The starting design is an antibody Fv that lies across a strand and neighbouring helices of its target, gamma-glutamylcyclotransferase. Everything said here about structure and binding comes from computational prediction, not measurement.

Target: MEELKVLFHGSSNKLIGDKLNPSQGDDSDERPENNQFGVYATDRKDLAIVMGILGCKDVVGGSIDEYQEGKLNARIYGKFPKQEYIYVYHLPVETFKQTEIDKHQFVSLVAVKPIKVEKLEVKDFTHLIQKATKEETDYWMKKYGK

Starting design: VH: EVQLVQSGAEVKKPGASVKVSCKASGYDITDRAVYWVRQAPGQGLEWIGEIDPDIDDKNFNEKFKSRATLTVDTSTSTAYLELSSLRSEDTAVYYCARLPSDSYWGQGTLVTVSS VL: DIQMTQSPSSLSASVGDRVTITCKASQNIQLILAWFQQKPGKAPKGLIRSTSILESGVPSRFSGSGSGTDFTLTISSLQPEDFATYYCQQNYGTSLTFGQGTKVEIK

This is the structural model for those sequences.
Amino acid sequence: MEELKVLFHGSSNKLIGDKLNPSQGDDSDERPENNQFGVYATDRKDLAIVMGILGCKDVVGGSIDEYQEGKLNARIYGKFPKQEYIYVYHLPVETFKQTEIDKHQFVSLVAVKPIKVEKLEVKDFTHLIQKATKEETDYWMKKYGK
Amino acid sequence: EVQLVQSGAEVKKPGASVKVSCKASGYDITDRAVYWVRQAPGQGLEWIGEIDPDIDDKNFNEKFKSRATLTVDTSTSTAYLELSSLRSEDTAVYYCARLPSDSYWGQGTLVTVSS
Amino acid sequence: DIQMTQSPSSLSASVGDRVTITCKASQNIQLILAWFQQKPGKAPKGLIRSTSILESGVPSRFSGSGSGTDFTLTISSLQPEDFATYYCQQNYGTSLTFGQGTKVEIK
């Protein structure tokens, strides 16, 4: 039995135009599949929301260390963003392929028109993200700081 | 103070249309999506659709998609639901709402459809 | 569409009782669930968003818990003003759906 699926893309930015355009992936662990030129999406809405929040320009850093089925382990290093809203795009699945390294990551090599767009308040979802300790933040900044 | 104030009760015949207004005050109507929900007598809540004028997005319950029109007039801070081809089972209280955080609901508009 | 099933459909309770209402989703909706209260002749009022976050002005006797498919609204010590109908609501999918409601009545 096959169920109709919708994928989610979380972003700190409002869409310009009617389609999400491919862009260069940017993954701090630098694995090639995470750095493809494409539209990135997930089958988990909570993960998309967290990615939208951690992608805000005033966020120093963040990590998602573990997101097994039913679990999400996300951290923010430093302060939560000042930005009030993030955006979640509901995407049709037709042009997406699941990556081999992450069963929850999907990439489309072509532009994708959302079937629904949501403007979400960041404050409603901060409970999905743990604030890192000072020690954790200092370690992260030393290892990955830009 | 945030308020959503709806237009008054309506009595319509089957096949007619109704247009319910929802005037927002105390915030910029473009800050949040406007949701439309109805409740038939003695029944639960049923989502009709939503409109977000800031991102030019509309979404509908498939049940209503062919008959419902959602608009927002930002100059008057007023959202509208128009429902066409009315039937007796469309008799309900119609609500506009601002959801989900700090939710606010209009007072409701009774629409009665009878011959 | 994601179906939301509430249990019980109604219950009778006394002031001071602990009341538990459950809501079950037809698929995993993670934490994206809200609870609303409605009194007769009134519009619904938001109680809880994102499973467990209290709306402004909601008394601390209300709490929400759960994840995935199974969710709970709890009133730790029922007050006279809490006699109402309660609805859960998901906004995970493209369509928004409500539970059928749970009426809490005075015993």
């Amino acid at each position: 039995m096959e169920e109709l699926k919708v994928l989610f893309h979380g972003s700190s930015n409002k869409l310009i135009g009617d389609k999400l355009n491919p862009s260069q992936g940017d993954d701090s662990d630098e694995r090639p599949e995470n750095n493809q030129f494409g539209v990135y999406a997930t089958d988990r809405k909570d993960l998309a929301i967290v990615m939208g929040i951690l992608g805000c320009k005033d966020v120093v850093g963040g990590s998602i260390d573990e997101y097994q089925e039913g679990k999400l382990n996300a951290r923010i290093y430093g302060k939560f963003p000042k930005q009030e809203y993030i955006y979640v795009y509901h995407l049709p699945v037709e042009t997406f392929k699941q990556t081999e390294i992450d069963k929850h990551q999907f990439v489309s090599l072509v532009a994708v028109k959302p079937i629904k767009v949501e403007k979400l308040e960041v404050k409603d979802f901060t409970h999905l993200i743990q604030k890192a300790t000072k020690e954790e933040t200092d370690y992260w900044m030393k290892k990955y700081g830009k | 103070e945030v308020q959503l104030v709806q237009s008054g009760a309506e009595v319509k015949k089957p096949g007619a249309s109704v247009k319910v207004s929802c005037k927002a005050s105390g915030y910029d109507i473009t800050d949040r999506a406007v949701y439309w929900v109805r409740q038939a007598p003695g029944q639960g809540l049923e989502w009709i659709g939503e409109i977000d004028p800031d991102i030019d997005d509309k979404n509908f319950n498939e049940k209503f998609k062919s008959r419902a029109t959602l608009t927002v007039d930002t100059s008057t801070s007023t959202a509208y639901l128009e429902l066409s081809s009315l039937r007796s089972e469309d008799t309900a209280v119609y609500y506009c709402a601002r959801l989900p955080s700090d939710s606010y609901w209009g007072q409701g508009t009774l629409v009665t459809v009878s011959s | 569409d994601i179906q939301m099933t509430q249990s019980p459909s109604s219950l009778s309770a006394s002031v001071g009782d602990r009341v538990t209402i459950t809501c079950k989703a037809s698929q995993n909706i993670q934490l994206i669930l809200a609870w609303f209260q409605q009194k007769p002749g009134k519009a619904p009022k938001g109680l809880i968003r994102s499973t467990s976050i209290l709306e402004s002005g909601v008394p601390s006797r209300f709490s929400g818990s759960g994840s995935g498919t199974d969710f709970t609204l709890t009133i730790s010590s029922l007050q006279p003003e809490d006699f109402a109908t309660y609805y859960c609501q998901q906004n995970y999918g493209t369509s928004l759906t409500f539970g059928q409601g749970t009426k809490v009545e005075i015993k």

Numbering runs sequentially along each chain. Binder residues are marked heavy or light, and unmarked residues are the target's.

The heavy chain follows the strand from K116 to E121, with salt bridges from heavy E50 to K116, heavy D54 to K14 and K119, and heavy R32 to E121. Light CDR-L1 and CDR-L3 gather around K45, while heavy CDR-H3 and light CDR-L2 meet the helical stretch from K123 to H127.

## Mutant 1: heavy 57

Heavy D57N makes predicted binding stronger and is carried forward. The asparagine keeps the aspartate's hydrogen bond to the V117 backbone and also packs against that residue. Nearby, heavy D52 gains a salt bridge to K119. A neutral amide may be easier to bury against the strand than a charged carboxylate.

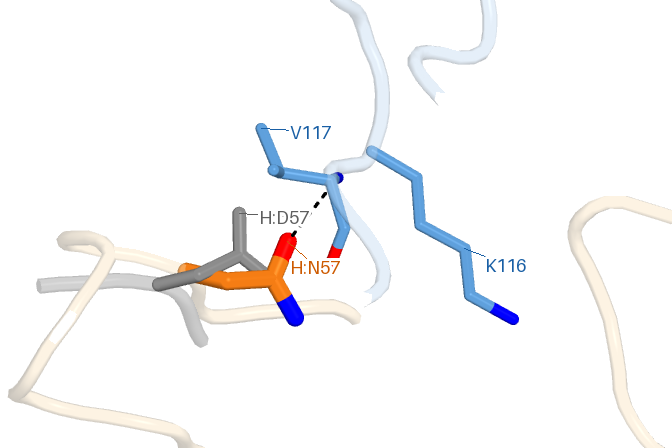
Heavy D57N beside target K116 and V117, with the old side chain gray, the new one orange and target residues blue. Dashes in these pictures mark polar contacts in a single prediction; some don't hold up in repeat predictions, and the text doesn't count them.

## Mutant 2: heavy 57

Heavy N57Y is a much poorer predicted binder than the best design so far. The tyrosine rests on K116 and gives up the hydrogen bond to V117, while heavy T30 and heavy D52 lose hold of K119. The ring seems too large to sit against the backbone.

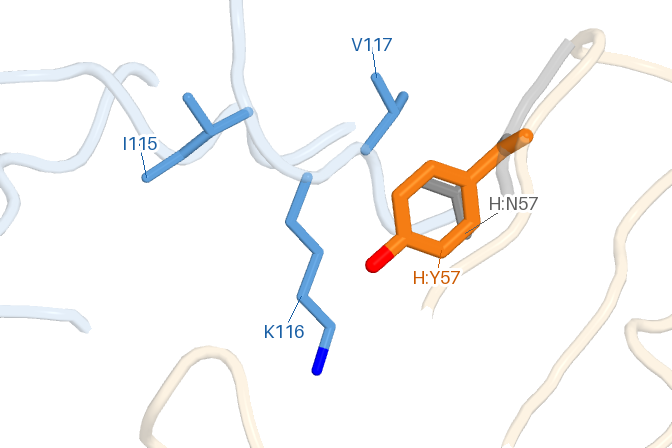
Heavy N57Y with target I115, K116 and V117.

## Mutant 3: heavy 57

With heavy N57F, predicted binding is again far weaker. Phenylalanine also trades V117 for K116, and the same bonds to K119 disappear. Since the ring fares badly with or without a hydroxyl, bulk and the lost backbone bond are the likely causes. Heavy N57 stays.

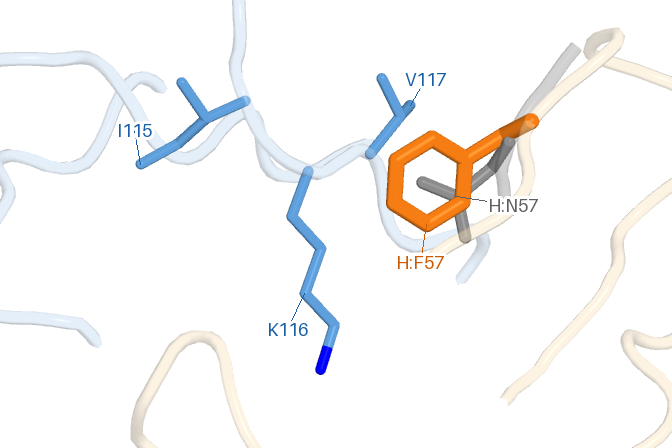
Heavy N57F with target I115, K116 and V117.

## Mutant 4: heavy 31

Heavy D31M leaves predicted binding about the same and is not kept. This position bonds to K119 through its own backbone, which methionine does as well as aspartate. Heavy T30 loses its bond to K119 at no evident cost.

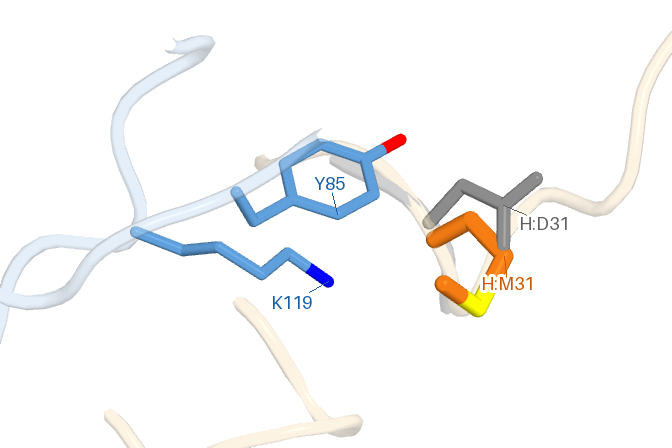
Heavy D31M near target Y85 and K119.

## Mutant 5: light 92 and 94

Together, light Y92F and light T94W are expected to reduce affinity sharply. The phenylalanine still packs on F8 and K45 but loses the tyrosine's hydrogen bonds to D43 and K45. The tryptophan reaches L4, giving up the threonine's contact with I115 and its backbone bond to K116. Either substitution could be responsible, and neither is kept.

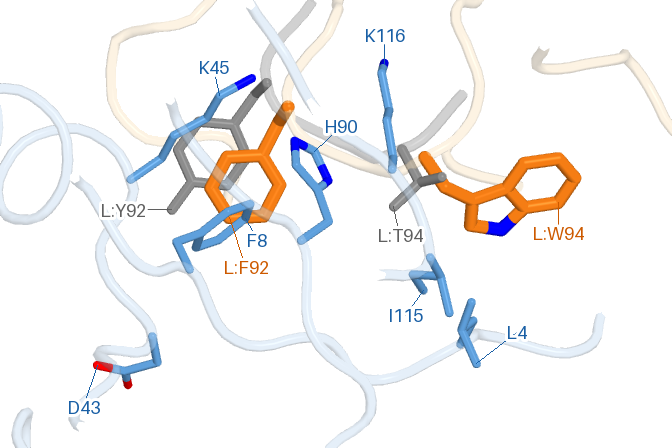
Light Y92F and T94W among target L4, F8, D43, K45, H90, I115 and K116.

## Mutant 6: light 92

Light Y92T badly underperforms in silico. The tyrosine packs against F8 and K45 and bonds to the backbone of D43 and K45, whereas the threonine mutant cannot be placed reliably. Its contacts are therefore unknown, but a short side chain probably cannot fill the ring's space.

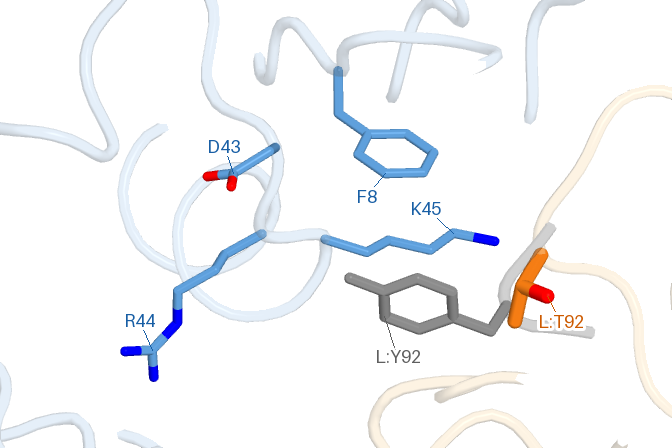
Light Y92T with target F8, D43, R44 and K45.

## Mutant 7: heavy 55

Heavy I55V is a better predicted binder and joins heavy N57 in the best design so far. Valine still packs on K14, Y87 and V117, but no longer reaches E118 or K119, and heavy D52 loses its salt bridge. These losses do not explain the gain, though the smaller side chain may fit with less strain.

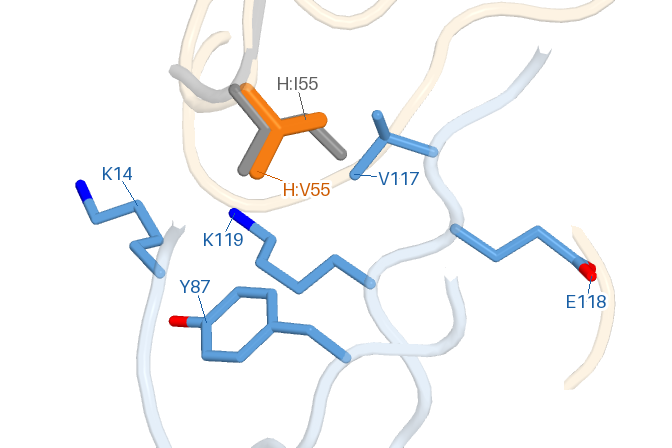
Heavy I55V among target K14, Y87, V117, E118 and K119.

## Mutant 8: heavy 55 and light 50

Predicted binding is much weaker with heavy V55T and light S50R. Threonine keeps valine's neighbours but brings a hydroxyl into a largely nonpolar contact. The arginine packs on F125 in place of the serine's hydrogen bond to the D124 backbone, and light R49 stops packing on D124. The two effects cannot be separated, and both substitutions are dropped.

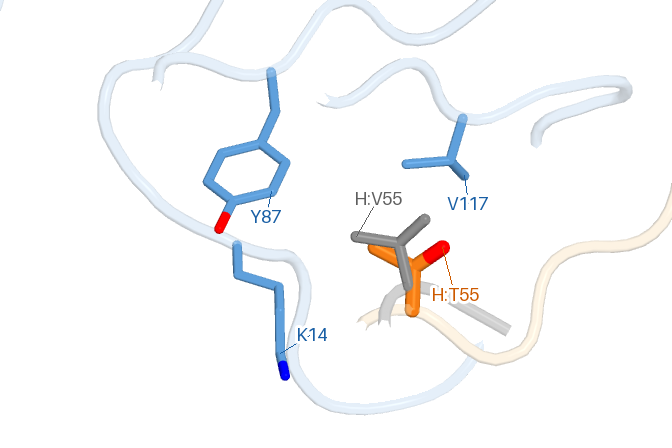
Heavy V55T beside target K14, Y87 and V117.

## Mutant 9: heavy 54

Heavy D54W is expected to reduce affinity greatly. The aspartate forms salt bridges with K14 and K119, while tryptophan offers packing on both and a backbone bond to K14. That appears to be a poor exchange for a negative charge between lysines, so heavy D54 stays.

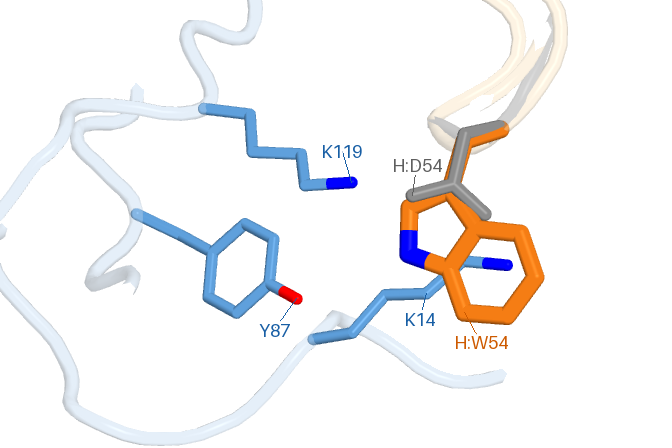
Heavy D54W with target K14, Y87 and K119.

## Mutant 10: light 94

Light T94V outperforms the best design so far in silico and is carried forward. Valine keeps the backbone bond to K116 and replaces the threonine's hydrogen bond to H90 with packing on H90 and I115. The two side chains are nearly the same shape, suggesting that this spot prefers a methyl group to a hydroxyl.

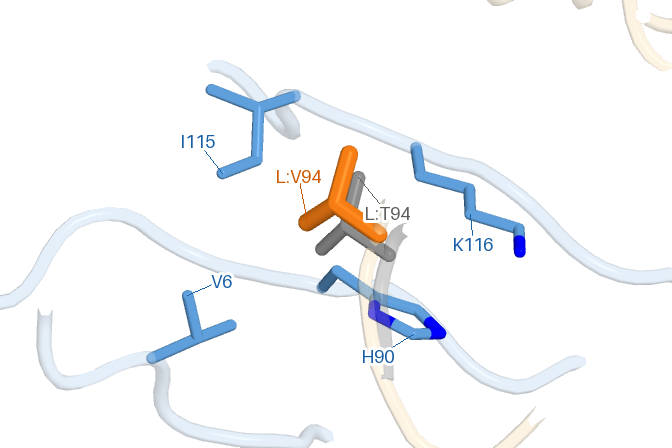
Light T94V among target V6, H90, I115 and K116.

## Mutant 11: light 30 and 32

Light Q30E with light I32F is expected to enhance affinity, and both are kept. The glutamate preserves the glutamine's bonds to the backbone of K45 and D46 and adds a salt bridge to R44, although it sits near the negative D46. Phenylalanine extends the isoleucine's packing on K45 to D46 and I49. Either could account for the gain, which comes despite light Y92 losing its bonds to the target backbone.

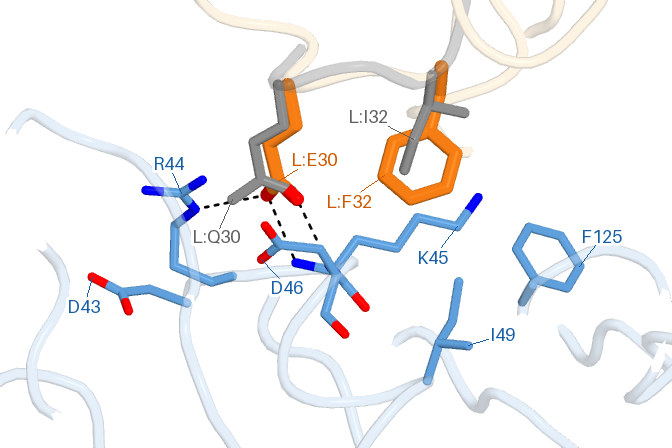
Light Q30E and I32F with target D43, R44, K45, D46, I49 and F125.

## Mutant 12: heavy 32 and light 32

Combining heavy R32E with light F32T gives a far poorer predicted binder. The charge reversal turns a salt bridge with E121 into likely repulsion. Threonine only grazes K45, leaving the phenylalanine's patch uncovered. The salt bridges from heavy D102 to K123 and light E30 to R44 also go. Both substitutions are plausible causes, and neither is kept.

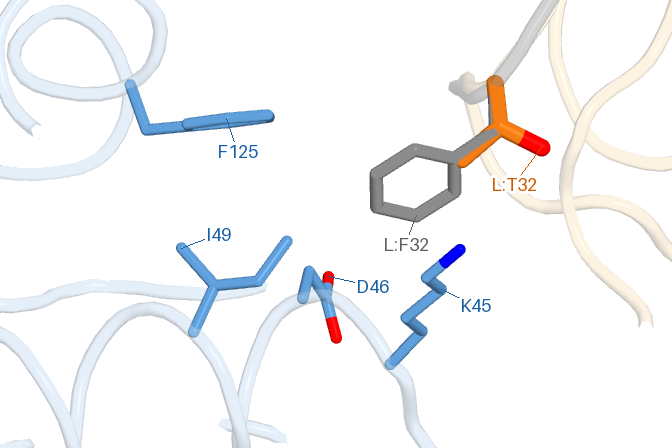
Light F32T with target K45, D46, I49 and F125.

## Mutant 13: heavy 57 and light 32

Heavy N57K and light F32H together underperform by a wide margin in silico and are dropped. Lysine loses the bond to the V117 backbone and merely brushes P114 and V117. Histidine still packs on K45 but not on D46 or I49. The result fits the earlier losses at both positions without isolating either.

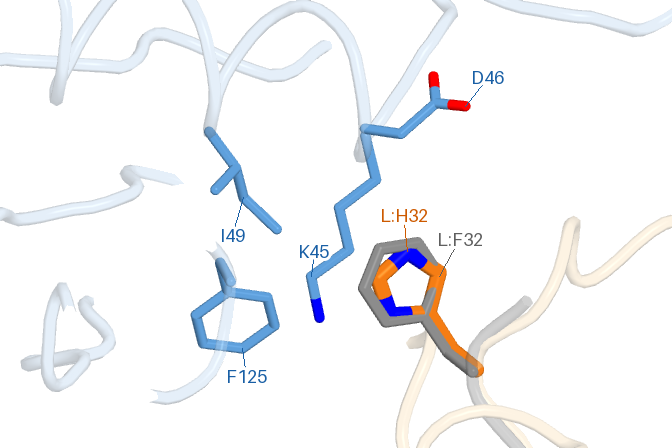
Light F32H with target K45, D46, I49 and F125.

## Mutant 14: heavy 31

Predicted binding is essentially unchanged by heavy D31E, so the aspartate stays. The backbone bond to K119 persists, and heavy D52 regains its salt bridge to that lysine without apparent benefit.

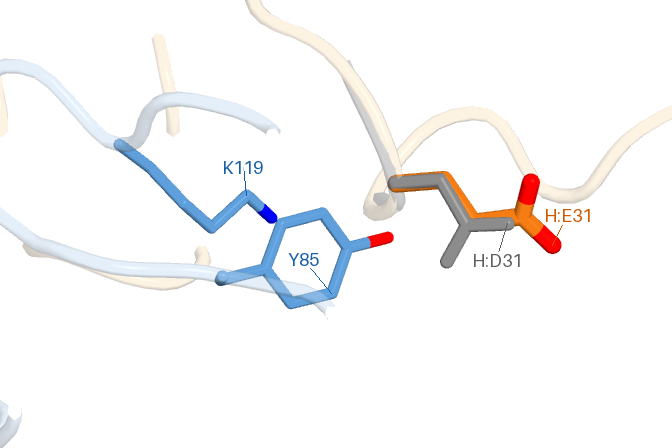
Heavy D31E near target Y85 and K119.

## Mutant 15: heavy 101

Heavy S101G performs about as well in silico as the best design so far and is not adopted. Glycine loses the serine's hydrogen bond to D124, while light S50 picks up contact with H127. The lost bond may be worth little, or the new contact may offset it.

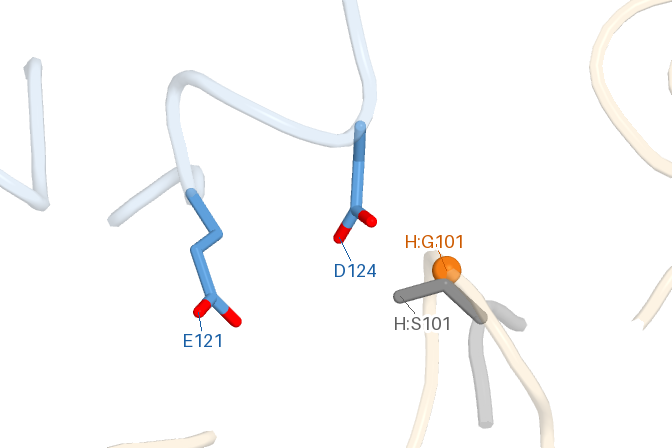
Heavy S101G near target E121 and D124.

## Mutant 16: light 49

Light R49L has little effect on predicted affinity and is not kept. This framework arginine packs on D124, bonds to its backbone and forms a salt bridge with it, whereas leucine makes no lasting contact. The contacts do not explain why losing all this costs so little.

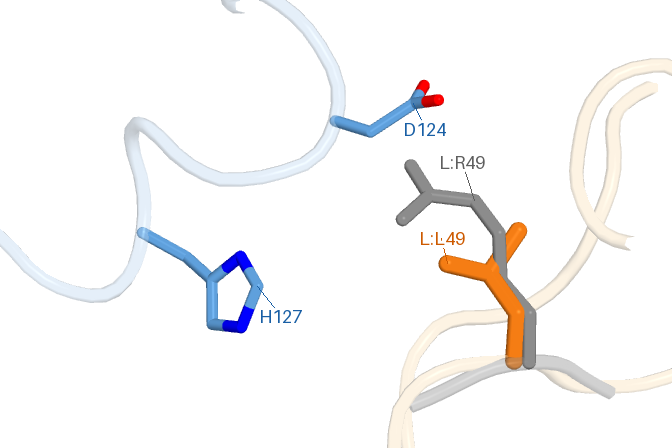
Light R49L near target D124 and H127.

## Mutant 17: heavy 31

With heavy D31F, predicted binding holds level, and the aspartate remains. The backbone bond to K119 survives, as it does with methionine and glutamate, so the side chain here seems to matter little.

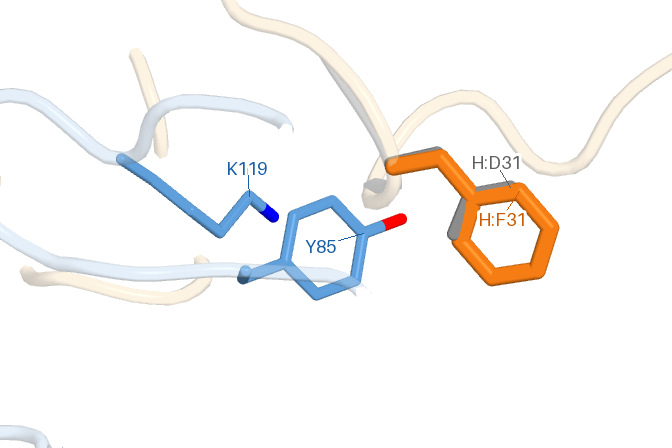
Heavy D31F near target Y85 and K119.

## The resulting design

The best design overall is mutant 11, carrying heavy I55V and D57N with light Q30E, I32F and T94V. Its predicted binding is far stronger than that of the starting design, and its interface is modelled with confidence.

Final design: VH: EVQLVQSGAEVKKPGASVKVSCKASGYDITDRAVYWVRQAPGQGLEWIGEIDPDVDNKNFNEKFKSRATLTVDTSTSTAYLELSSLRSEDTAVYYCARLPSDSYWGQGTLVTVSS VL: DIQMTQSPSSLSASVGDRVTITCKASQNIELFLAWFQQKPGKAPKGLIRSTSILESGVPSRFSGSGSGTDFTLTISSLQPEDFATYYCQQNYGVSLTFGQGTKVEIK

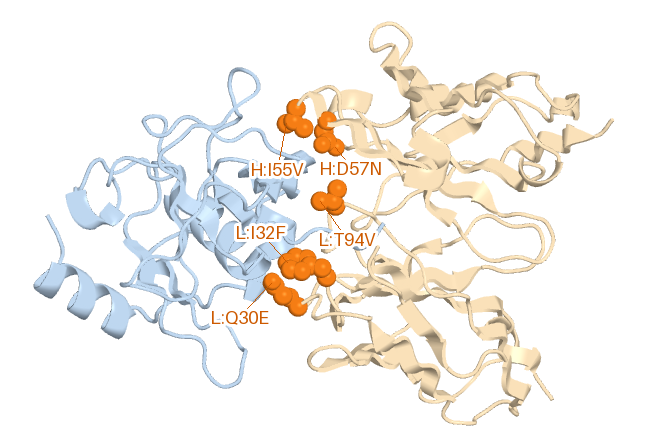
The whole final complex, with the target pale blue, the binder pale orange and side chains that differ from the start as orange spheres.

Along the target's strand, the predictions favor compact side chains. They prefer an acid at heavy 54 between K14 and K119, valine at heavy 55 against Y87 and V117, and asparagine at heavy 57 bonding to the V117 backbone. Valine at light 94 suits H90 and I115. Heavy E50 and heavy R32 complement K116 and E121, though neither is tested alone.

Around K45, the predictions favor aromatic packing: tyrosine at light 92 against F8, and phenylalanine at light 32 reaching I49. Support for that phenylalanine, and for light E30 beside R44, comes only from paired substitutions.

Heavy 31 tolerates varied side chains, and heavy S101 and light R49 can each give up their bonds to D124 with little predicted effect. The clearest things to avoid are bulky rings at heavy 54 or 57 and a small side chain at light 92. Paired mutants also caution against tryptophan at light 94, an acid facing E121, and smaller polar residues at light 32.